Mutations in a minibinder against an SMI1/KNR4 family protein

The target was an SMI1/KNR4 family protein from Microbacteriaceae.

Target sequence: MELVELLRSRNGFYAFESALHVWGVGAVEGEDLREWNRESLWRYAFNGLDRGLTFFAEDIFGGQFGLAGSTVVSFDPETAERVVIAESLEEWAAKVLEDYALLTGHPLAHAWQEEYGALRAGYRLVPKVPFVLGGEYSLSNVVEMRDFEAMRARGALAARIHGSADGTSIEFEF

Starting minibinder sequence: DDDDDDDEEEEELVERKVKLVLTFLFAFGNDQGQDREEVEELAEEKKEEYKQMFKEGATILEVIAVLFKEFDKRFGR

Predicted starting complex, target first:
């Protein structure tokens, strides 16, 4: 498998000034794909909306790239929406390399690190006002946050928003 | 009908893939704090190898894997 071969060469890595993070397998604590995908770490917060995906990489904001078989799916933690972005890891790699500014959020990652110094491993840039709610892609609207804590916080909101978007609120179905 | 057209399209695809992986090499070298001229030197040393790999059917991910090994050999110790 293409992912396994890549990870044999470098088992977990950051690229594009931390904007892209690819998880390792059997790597040091905090870099293991299996640990990242454990239900109890953060996925429980999404109430099954992320079912069927194995998350292997993420952008600067904690947007997830996941595998469903050979298909690569982009998972938005603010909304729990899923979009097929590639039919294979090879296509995904080509797309990222062609436009990493768009697919990783590199421009803001660069600007933030120019202002505040290197972003720590295990941290992402999380909007204070969610982008889906009109938050700006700007330095004033992001904060450095531990990756799994950021996912937990956004999962809780995404699950509530997703249910409400159907015109049905969980609060209304008491 | 003309196989020459197919060869030109394949050559353009190979050249595009080489450009992508070399762009990655430069970005990655900068991210790792390596001297730009030394990364340029590595890129010049290896670009024909990457091109040949793509001509032989290698994937971008396979070439990136080789690139990582060569980068670490040159700079990581």
């Amino acid at each position: 498998m293409e992912l396994v071969e890549l990870l044999r060469s470098r088992n977990g890595f950051y690229a594009f000034e931390s904007a892209l993070h690819v998880w390792g397998v059997g790597a040091v604590e905090g870099e293991d794909l299996r640990e990242w995908n454990r239900e109890s770490l953060w996925r429980y917060a999404f109430n099954g909306l992320d079912r069927g995906l194995t998350f292997f990489a993420e952008d600067i904001f904690g947007g997830q790239f996941g595998l469903a078989g050979s298909t690569v799916v982009s998972f938005d933690p603010e909304t729990a929406e899923r979009v097929v972005i590639a039919e294979s890891l090879e296509e995904w790699a080509a797309k990222v390399l062609e436009d990493y500014a768009l697919l990783t959020g590199h421009p803001l990652a660069h600007a933030w690190q120019e202002e505040y110094g290197a972003l720590r491993a295990g941290y992402r840039l999380v909007p204070k006002v969610p982008f889906v709610l009109g938050g700006e892609y700007s330095l004033s609207n992001v904060v450095e946050m531990r990756d799994f804590e950021a996912m937990r916080a956004r999962g809780a909101l995404a699950a509530r928003i997703h249910g409400s978007a159907d015109g049905t609120s969980i609060e209304f179905e008491f | 009908d003309d196989d020459d057209d197919d060869d030109e399209e394949e050559e353009e695809l190979v050249e595009r893939k080489v450009k992508l992986v070399l762009t990655f090499l430069f970005a990655f070298g900068n991210d790792q704090g390596q001297d730009r001229e030394e990364v340029e030197e590595l890129a010049e040393e290896k670009k024909e190898e990457y091109k040949q790999m793509f001509k032989e059917g290698a994937t971008i991910l396979e070439v990136i894997a080789v690139l990582f090994k060569e980068f670490d050999k040159r700079f990581g110790r």

All structures were modelled, and every effect on binding described here came from a calculation on the interface rather than from an experiment.

The first variant changed binder leucine 61 to lysine. In helix 3, Leu61 lay against target Glu2, Leu89 and Ala93, and its backbone hydrogen-bonded to target Glu90. The mutation was predicted to weaken binding greatly, so the starting sequence remained the working design. No reliable complex was obtained, possibly because a charged side chain was poorly suited to this partly nonpolar patch.

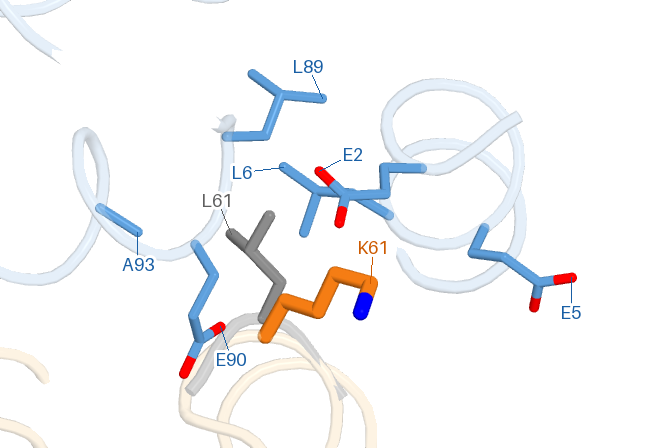
Leucine 61 to lysine, with the old side chain in gray, the new one in orange, and target residues including Glu2, Leu89, Glu90 and Ala93 in blue. Dashes in these pictures mark polar contacts in a single prediction; the discussion ignores those that don't recur across predictions.

The next variant combined leucine 20 to arginine, phenylalanine 68 to leucine and phenylalanine 71 to isoleucine. Binder Leu20, in helix 1, touched target Leu97 and Glu98; in helix 3, Phe68 covered target Leu6, Ser9, Arg10 and Phe13, while Phe71 only grazed that arginine. The variant scored below the working design. Arg20 kept the same partners, but Leu68 reached only target Arg10 and Ile71 made no lasting contact. Reduced coverage at position 68 may have contributed, although the mutations were not separated.

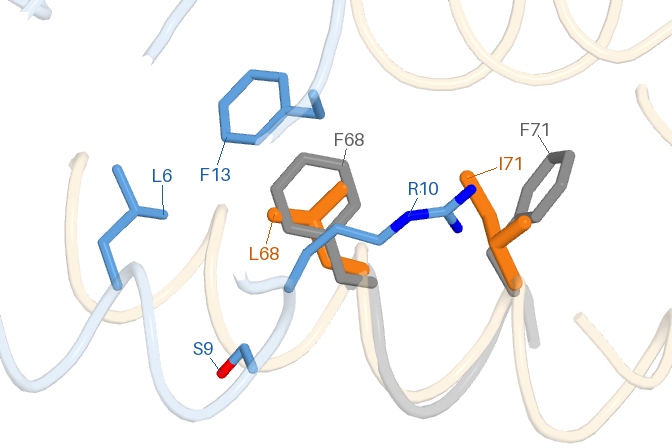
Phenylalanine 68 to leucine and phenylalanine 71 to isoleucine, beside target Leu6, Ser9, Arg10 and Phe13.

In binder helix 1, phenylalanine 28 to arginine replaced a ring that rested on target Arg10. Predicted affinity was lower. The new arginine brought its positive charge close to that of Arg10, suggesting repulsion, and the backbone hydrogen bond from binder Leu61 to target Glu90 was also lost.

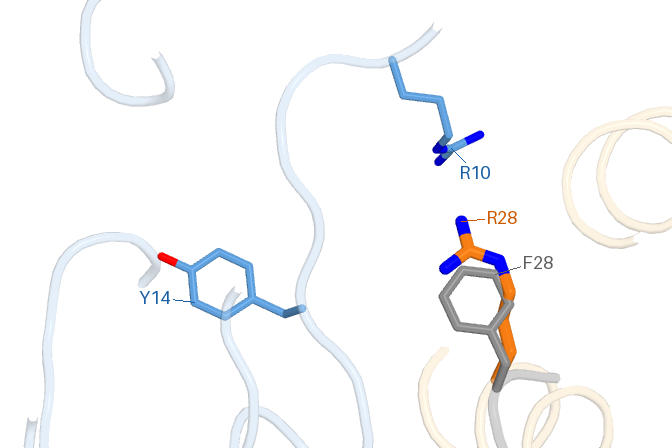
Phenylalanine 28 to arginine, with target Arg10 and Tyr14.

Leucine 20 to phenylalanine placed an aromatic ring where the binder met target Leu97 and Glu98. This variant scored far below the working design. Phe20 still touched both residues, and the contacts offered no clear explanation for so large a drop.

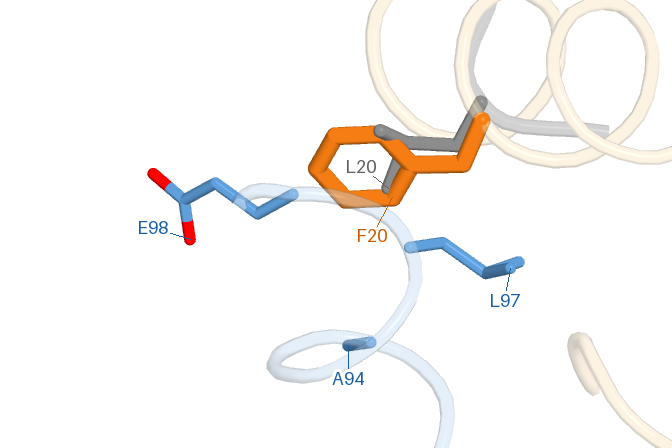
Leucine 20 to phenylalanine, near target Ala94, Leu97 and Glu98.

Leucine 20 to tyrosine altered the same contact with target Leu97 and Glu98. It was predicted to weaken binding, though less than phenylalanine had, and the partners were again unchanged. Both rings may have fitted less well than leucine, with the tyrosine hydroxyl perhaps better tolerated beside the glutamate.

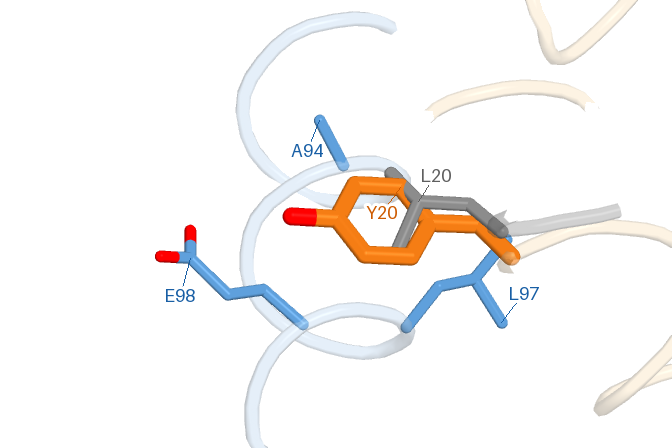
Leucine 20 to tyrosine, near target Ala94, Leu97 and Glu98.

Further along helix 1, aspartate 31 to lysine reversed the charge of a binder residue that hydrogen-bonded to the backbone of target Glu17. Predicted affinity was much lower, and the binder could not be placed with confidence. A long lysine, which cannot accept a hydrogen bond, probably matched this target loop poorly.

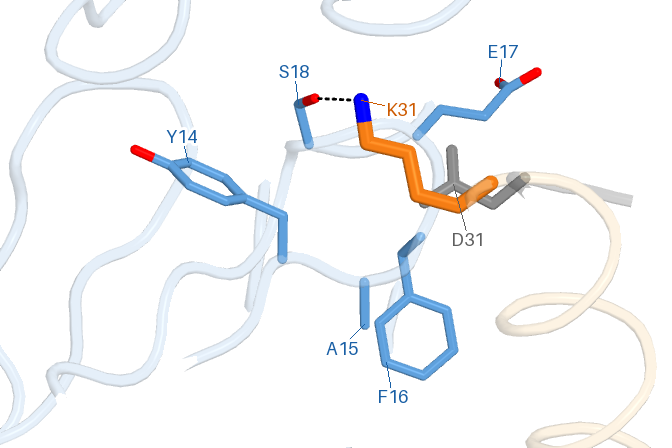
Aspartate 31 to lysine, alongside target residues Tyr14 through Ser18.

Asparagine 30 to lysine, aspartate 31 to asparagine and alanine 65 to isoleucine were then introduced together. Binder Asn30 had no persistent partner, Asp31 bonded to the backbone of target Glu17, and Ala65 in helix 3 skimmed target Glu5, Leu6 and Ser9. The variant scored above the working design and replaced it, carrying all three mutations forward.

Lys30 formed a salt bridge with target Glu17. Asn31 nestled against target Tyr14, Ala15 and Glu17, and hydrogen-bonded to the backbone of Phe16, Glu17 and Ser18 and to the Ser18 side chain. Ile65 made firmer contact with target Glu5, Leu6 and Ser9. An amide both donates and accepts hydrogen bonds, which may have suited the loop, but the charge pair and the larger nonpolar side chain were also plausible contributors.

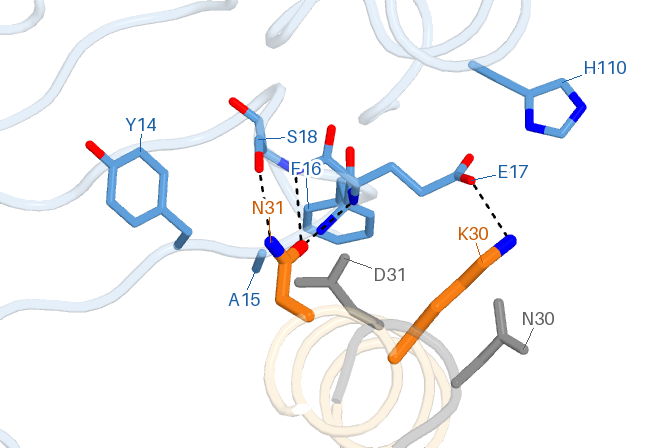
Aspartate 31 to asparagine and asparagine 30 to lysine, with target Tyr14 through Ser18 and His110.

Glutamine 32 to aspartate was paired with phenylalanine 68 to alanine. Binder Gln32 lightly brushed target Arg10, whereas Phe68 spanned target Leu6, Ser9, Arg10 and Phe13. Together the mutations were predicted to weaken binding severely, and modelling gave no dependable arrangement of the two chains. Removing the ring probably left this patch uncovered, although an effect of the aspartate could not be excluded.

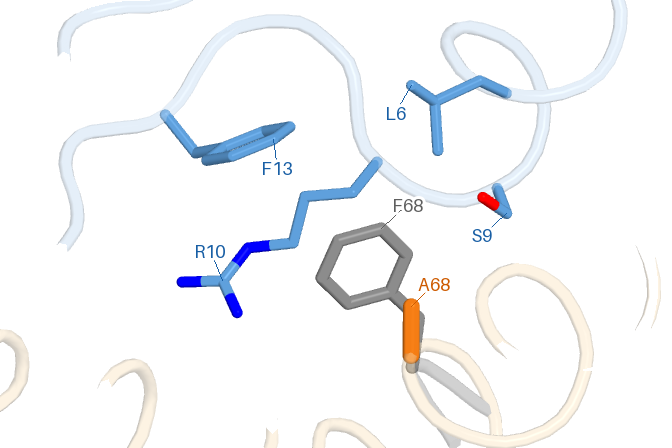
Phenylalanine 68 to alanine, opposite target Leu6, Ser9, Arg10 and Phe13.

Another variant joined leucine 61 to lysine with isoleucine 65 to leucine. In the working design, Leu61 contacted target Leu89, Glu90 and Ala93, and Ile65 contacted target Glu5, Leu6 and Ser9. Predicted affinity was far lower, with no well-defined complex. Lys61 alone had done the same to the starting design, making it the likelier cause.

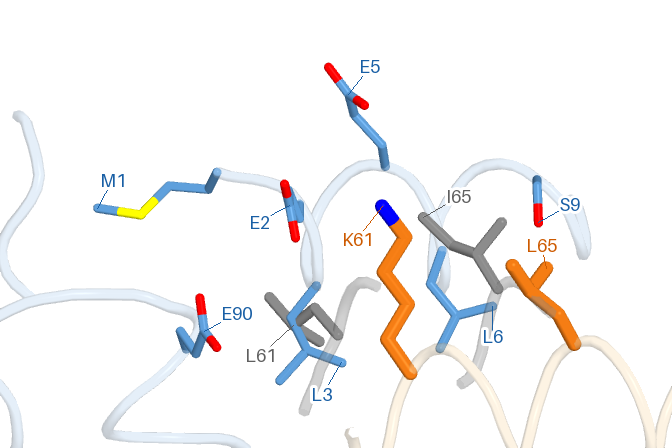
Leucine 61 to lysine and isoleucine 65 to leucine, among target residues including Met1, Glu5, Leu6, Ser9 and Glu90.

Glutamate 40 to glutamine removed a negative charge from binder helix 2, at a position with no sustained target contact. The mutation was predicted to strengthen binding and was kept in the working design. Gln40 likewise stayed out of the interface, while binder Thr23 gained a contact with target Phe16. Any effect was presumably indirect, and the contacts did not establish its cause.

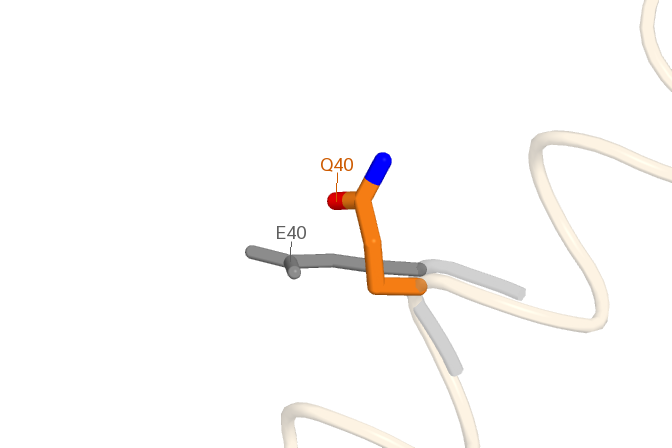
Glutamate 40 to glutamine, with no target residue near enough to be shown.

Phenylalanine 24 to leucine, phenylalanine 28 to leucine and leucine 61 to alanine came next. Binder Phe24 sat against target Phe13, Ala15 and Leu97, Phe28 against target Arg10 and Phe13, and Leu61 against target Leu89, Glu90 and Ala93. The combination scored far below the working design and yielded no trustworthy binding mode. Shrinking three hydrophobic side chains probably left gaps, though their individual shares were unknown.

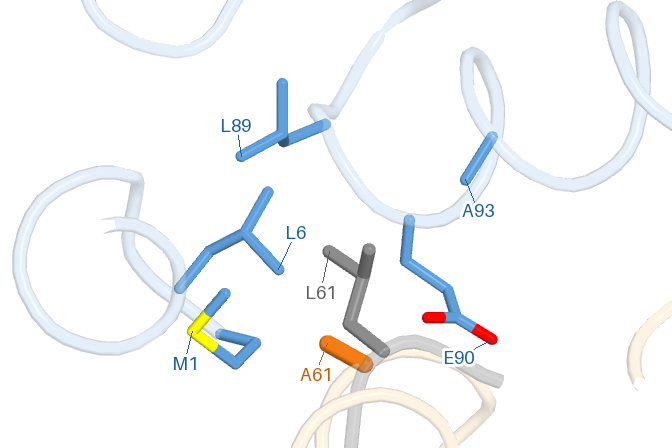
Leucine 61 to alanine, with the variant superimposed on the earlier design's pose, beside target Met1, Leu6, Leu89, Glu90 and Ala93.

A further variant carried leucine 20 to arginine, asparagine 31 to serine and isoleucine 64 to phenylalanine. Binder Leu20 met target Leu97 and Glu98, Asn31 hydrogen-bonded along the target loop from Phe16 to Ser18, and Ile64 had marginal contact with target Leu6 and Leu97. Binding was predicted to be much weaker, and the binder's position was uncertain. Serine may have been too short to maintain the loop bonds, but the added charge at position 20 or bulk at position 64 could also have mattered.

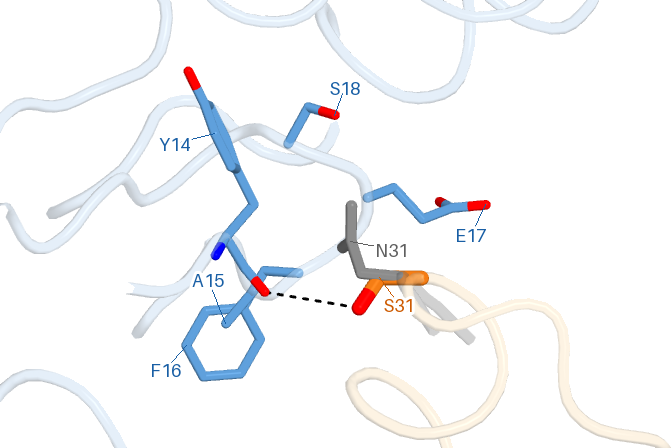
Asparagine 31 to serine, alongside target Tyr14 through Ser18.

Phenylalanine 68 to histidine changed only the binder ring lying over target Leu6, Ser9, Arg10 and Phe13. The variant scored below the working design. His68 hydrogen-bonded to target Ser9 and stayed against Arg10 and Phe13, but no longer reached Leu6. The new polar bond apparently did not compensate for the lost hydrophobic contact.

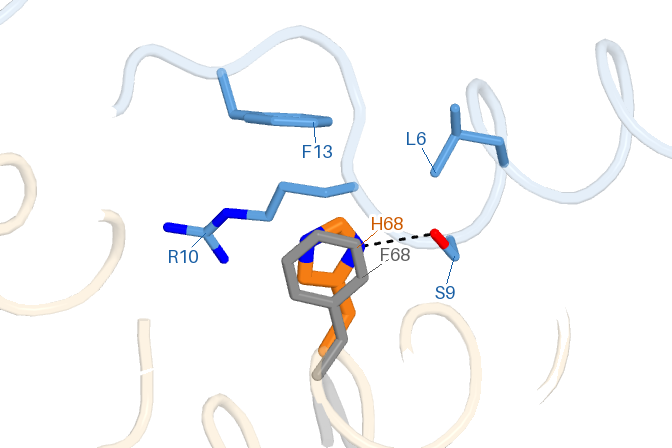
Phenylalanine 68 to histidine, with target Leu6, Ser9, Arg10 and Phe13.

Phenylalanine 24 to tryptophan was tested with threonine 59 to histidine. Binder Phe24 touched target Phe13, Ala15 and Leu97, and Thr59, in the loop before helix 3, touched target Glu90. Predicted affinity was much lower, and no convincing complex emerged. Tryptophan may have been too large for the space, or histidine may have disturbed the start of helix 3.

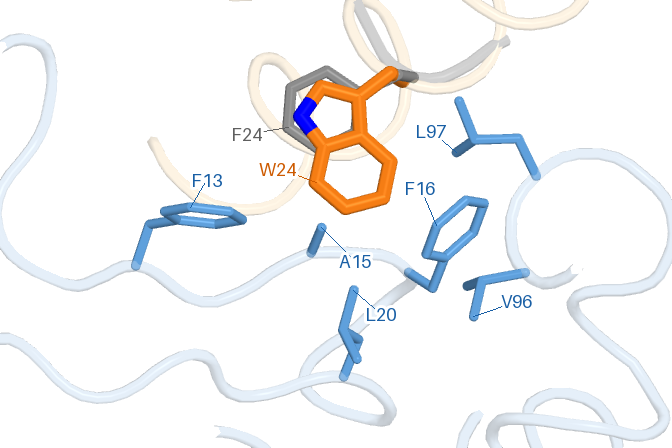
Phenylalanine 24 to tryptophan, with the variant overlaid on the earlier design's pose, near target residues including Phe13, Ala15, Phe16 and Leu97.

Lysine 17 to asparagine was combined with aspartate 72 to serine. Binder Lys17, in helix 1, had no stable target partner, while Asp72, in helix 3, formed a salt bridge with target Arg10. Predicted affinity was higher, and both mutations entered the working design. Neither new residue held a contact with the target. However, the backbone of binder Arg77 now hydrogen-bonded to target Arg10, binder Leu61 reached target Leu6, and binder Glu62 reached target Met1. These adjustments may have outweighed the lost salt bridge, but neither mutation could be credited alone.

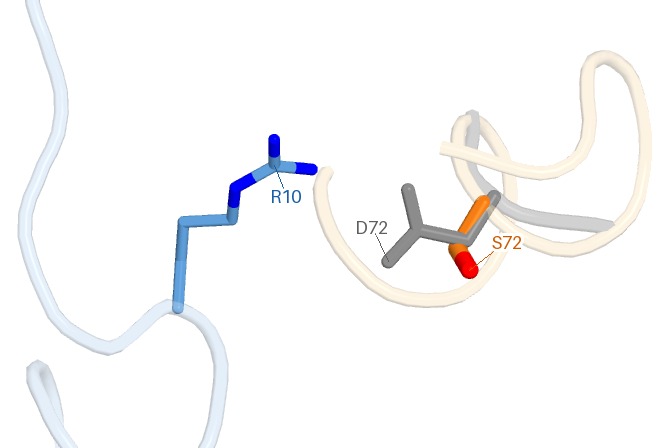
Aspartate 72 to serine, beside target Arg10.

The following variant contained phenylalanine 28 to histidine and glutamate 62 to aspartate. Binder Phe28 leaned on target Arg10 and Phe13, and Glu62 on target Met1. The pair was predicted to weaken binding sharply. His28 retained only Arg10, and the shorter Asp62 lost Met1. Despite some new contacts elsewhere, binder Thr23 parted from target Phe16 and Tyr100, and binder Ala27 lost its backbone hydrogen bond with target Phe16, suggesting that helix 1 was less well seated.

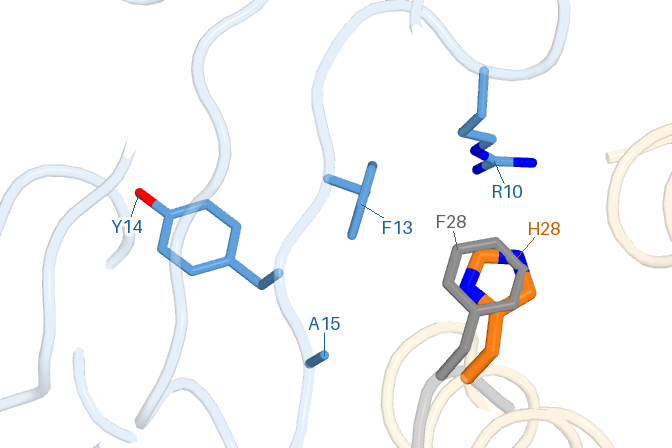
Phenylalanine 28 to histidine, with target Arg10, Phe13, Tyr14 and Ala15.

Isoleucine 65 to tyrosine enlarged a binder side chain that by then touched target Met1, Leu6 and Ser9. Predicted affinity was essentially unchanged, and the working design kept isoleucine. Tyr65 contacted target Met1, Glu5 and Ser9, and binder Lys69 also reached that serine. The exchange of Leu6 for Glu5 suggested a site with room for different side chains.

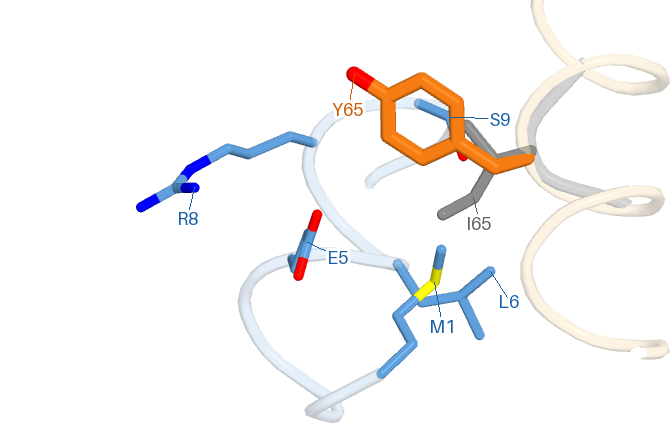
Isoleucine 65 to tyrosine, near target Met1, Glu5, Leu6, Arg8 and Ser9.

Isoleucine 60 to valine, isoleucine 64 to leucine and phenylalanine 68 to glutamine were made together in helix 3. Binder Ile60 touched target Ala94 and bonded through its backbone to target Glu90, Ile64 grazed target Leu6 and Leu97, and Phe68 covered target Leu6, Ser9, Arg10 and Phe13. The variant scored far below the working design and could not be positioned reliably. Loss of the ring was a plausible cause, in line with the other variants at position 68, although the two conservative mutations were not tested alone.

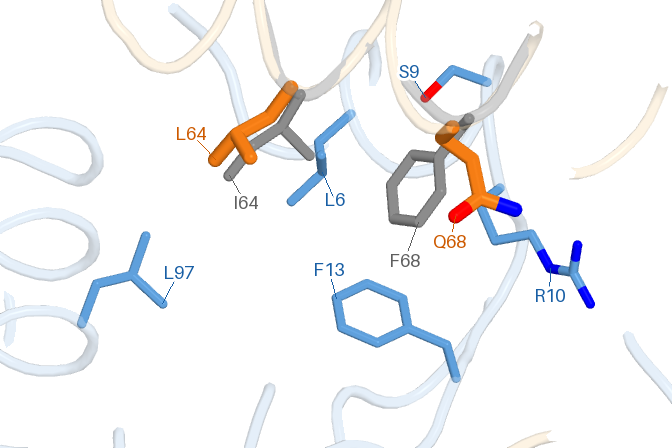
Phenylalanine 68 to glutamine and isoleucine 64 to leucine, with the variant superimposed on the earlier design's pose, beside target Leu6, Ser9, Arg10, Phe13 and Leu97.

The best design overall carried lysine 17 to asparagine, asparagine 30 to lysine, aspartate 31 to asparagine, glutamate 40 to glutamine, alanine 65 to isoleucine and aspartate 72 to serine. Its predicted affinity was far higher than that of the starting design, and its interface was modelled with confidence.

Final minibinder sequence: DDDDDDDEEEEELVERNVKLVLTFLFAFGKNQGQDREEVQELAEEKKEEYKQMFKEGATILEVIIVLFKEFSKRFGR

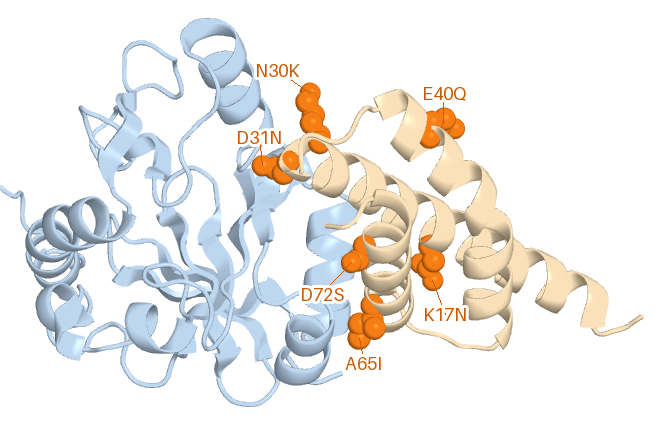
The whole final complex, with the target in pale blue, the binder in pale orange and side chains that differ from the starting design as orange spheres.

Taken together, the predictions favored a closely fitted hydrophobic face on binder helices 1 and 3. Phenylalanines at positions 24, 28 and 68 gathered around target Phe13, with the latter two also against target Arg10. Leucine was preferred at position 20, facing target Leu97 and Glu98, and at position 61, facing target Leu6, Leu89 and Ala93, while position 65 accepted isoleucine or tyrosine. The favored polar contacts were an asparagine at 31 bonding to the target loop from Phe16 to Ser18, a lysine at 30 pairing with target Glu17, and the backbone at 60 and 61 bonding to target Glu90. Each retained variant also removed an acidic binder residue, although only the mutation at position 40 was tested alone.

The predictions disfavored positive charge at binder positions 28, 31 and 61, aromatic rings at 20, and histidine at 68. Variants with several mutations argued, less directly, against smaller or more polar side chains at 28 and 68, and against either shrinking or enlarging the phenylalanine at 24.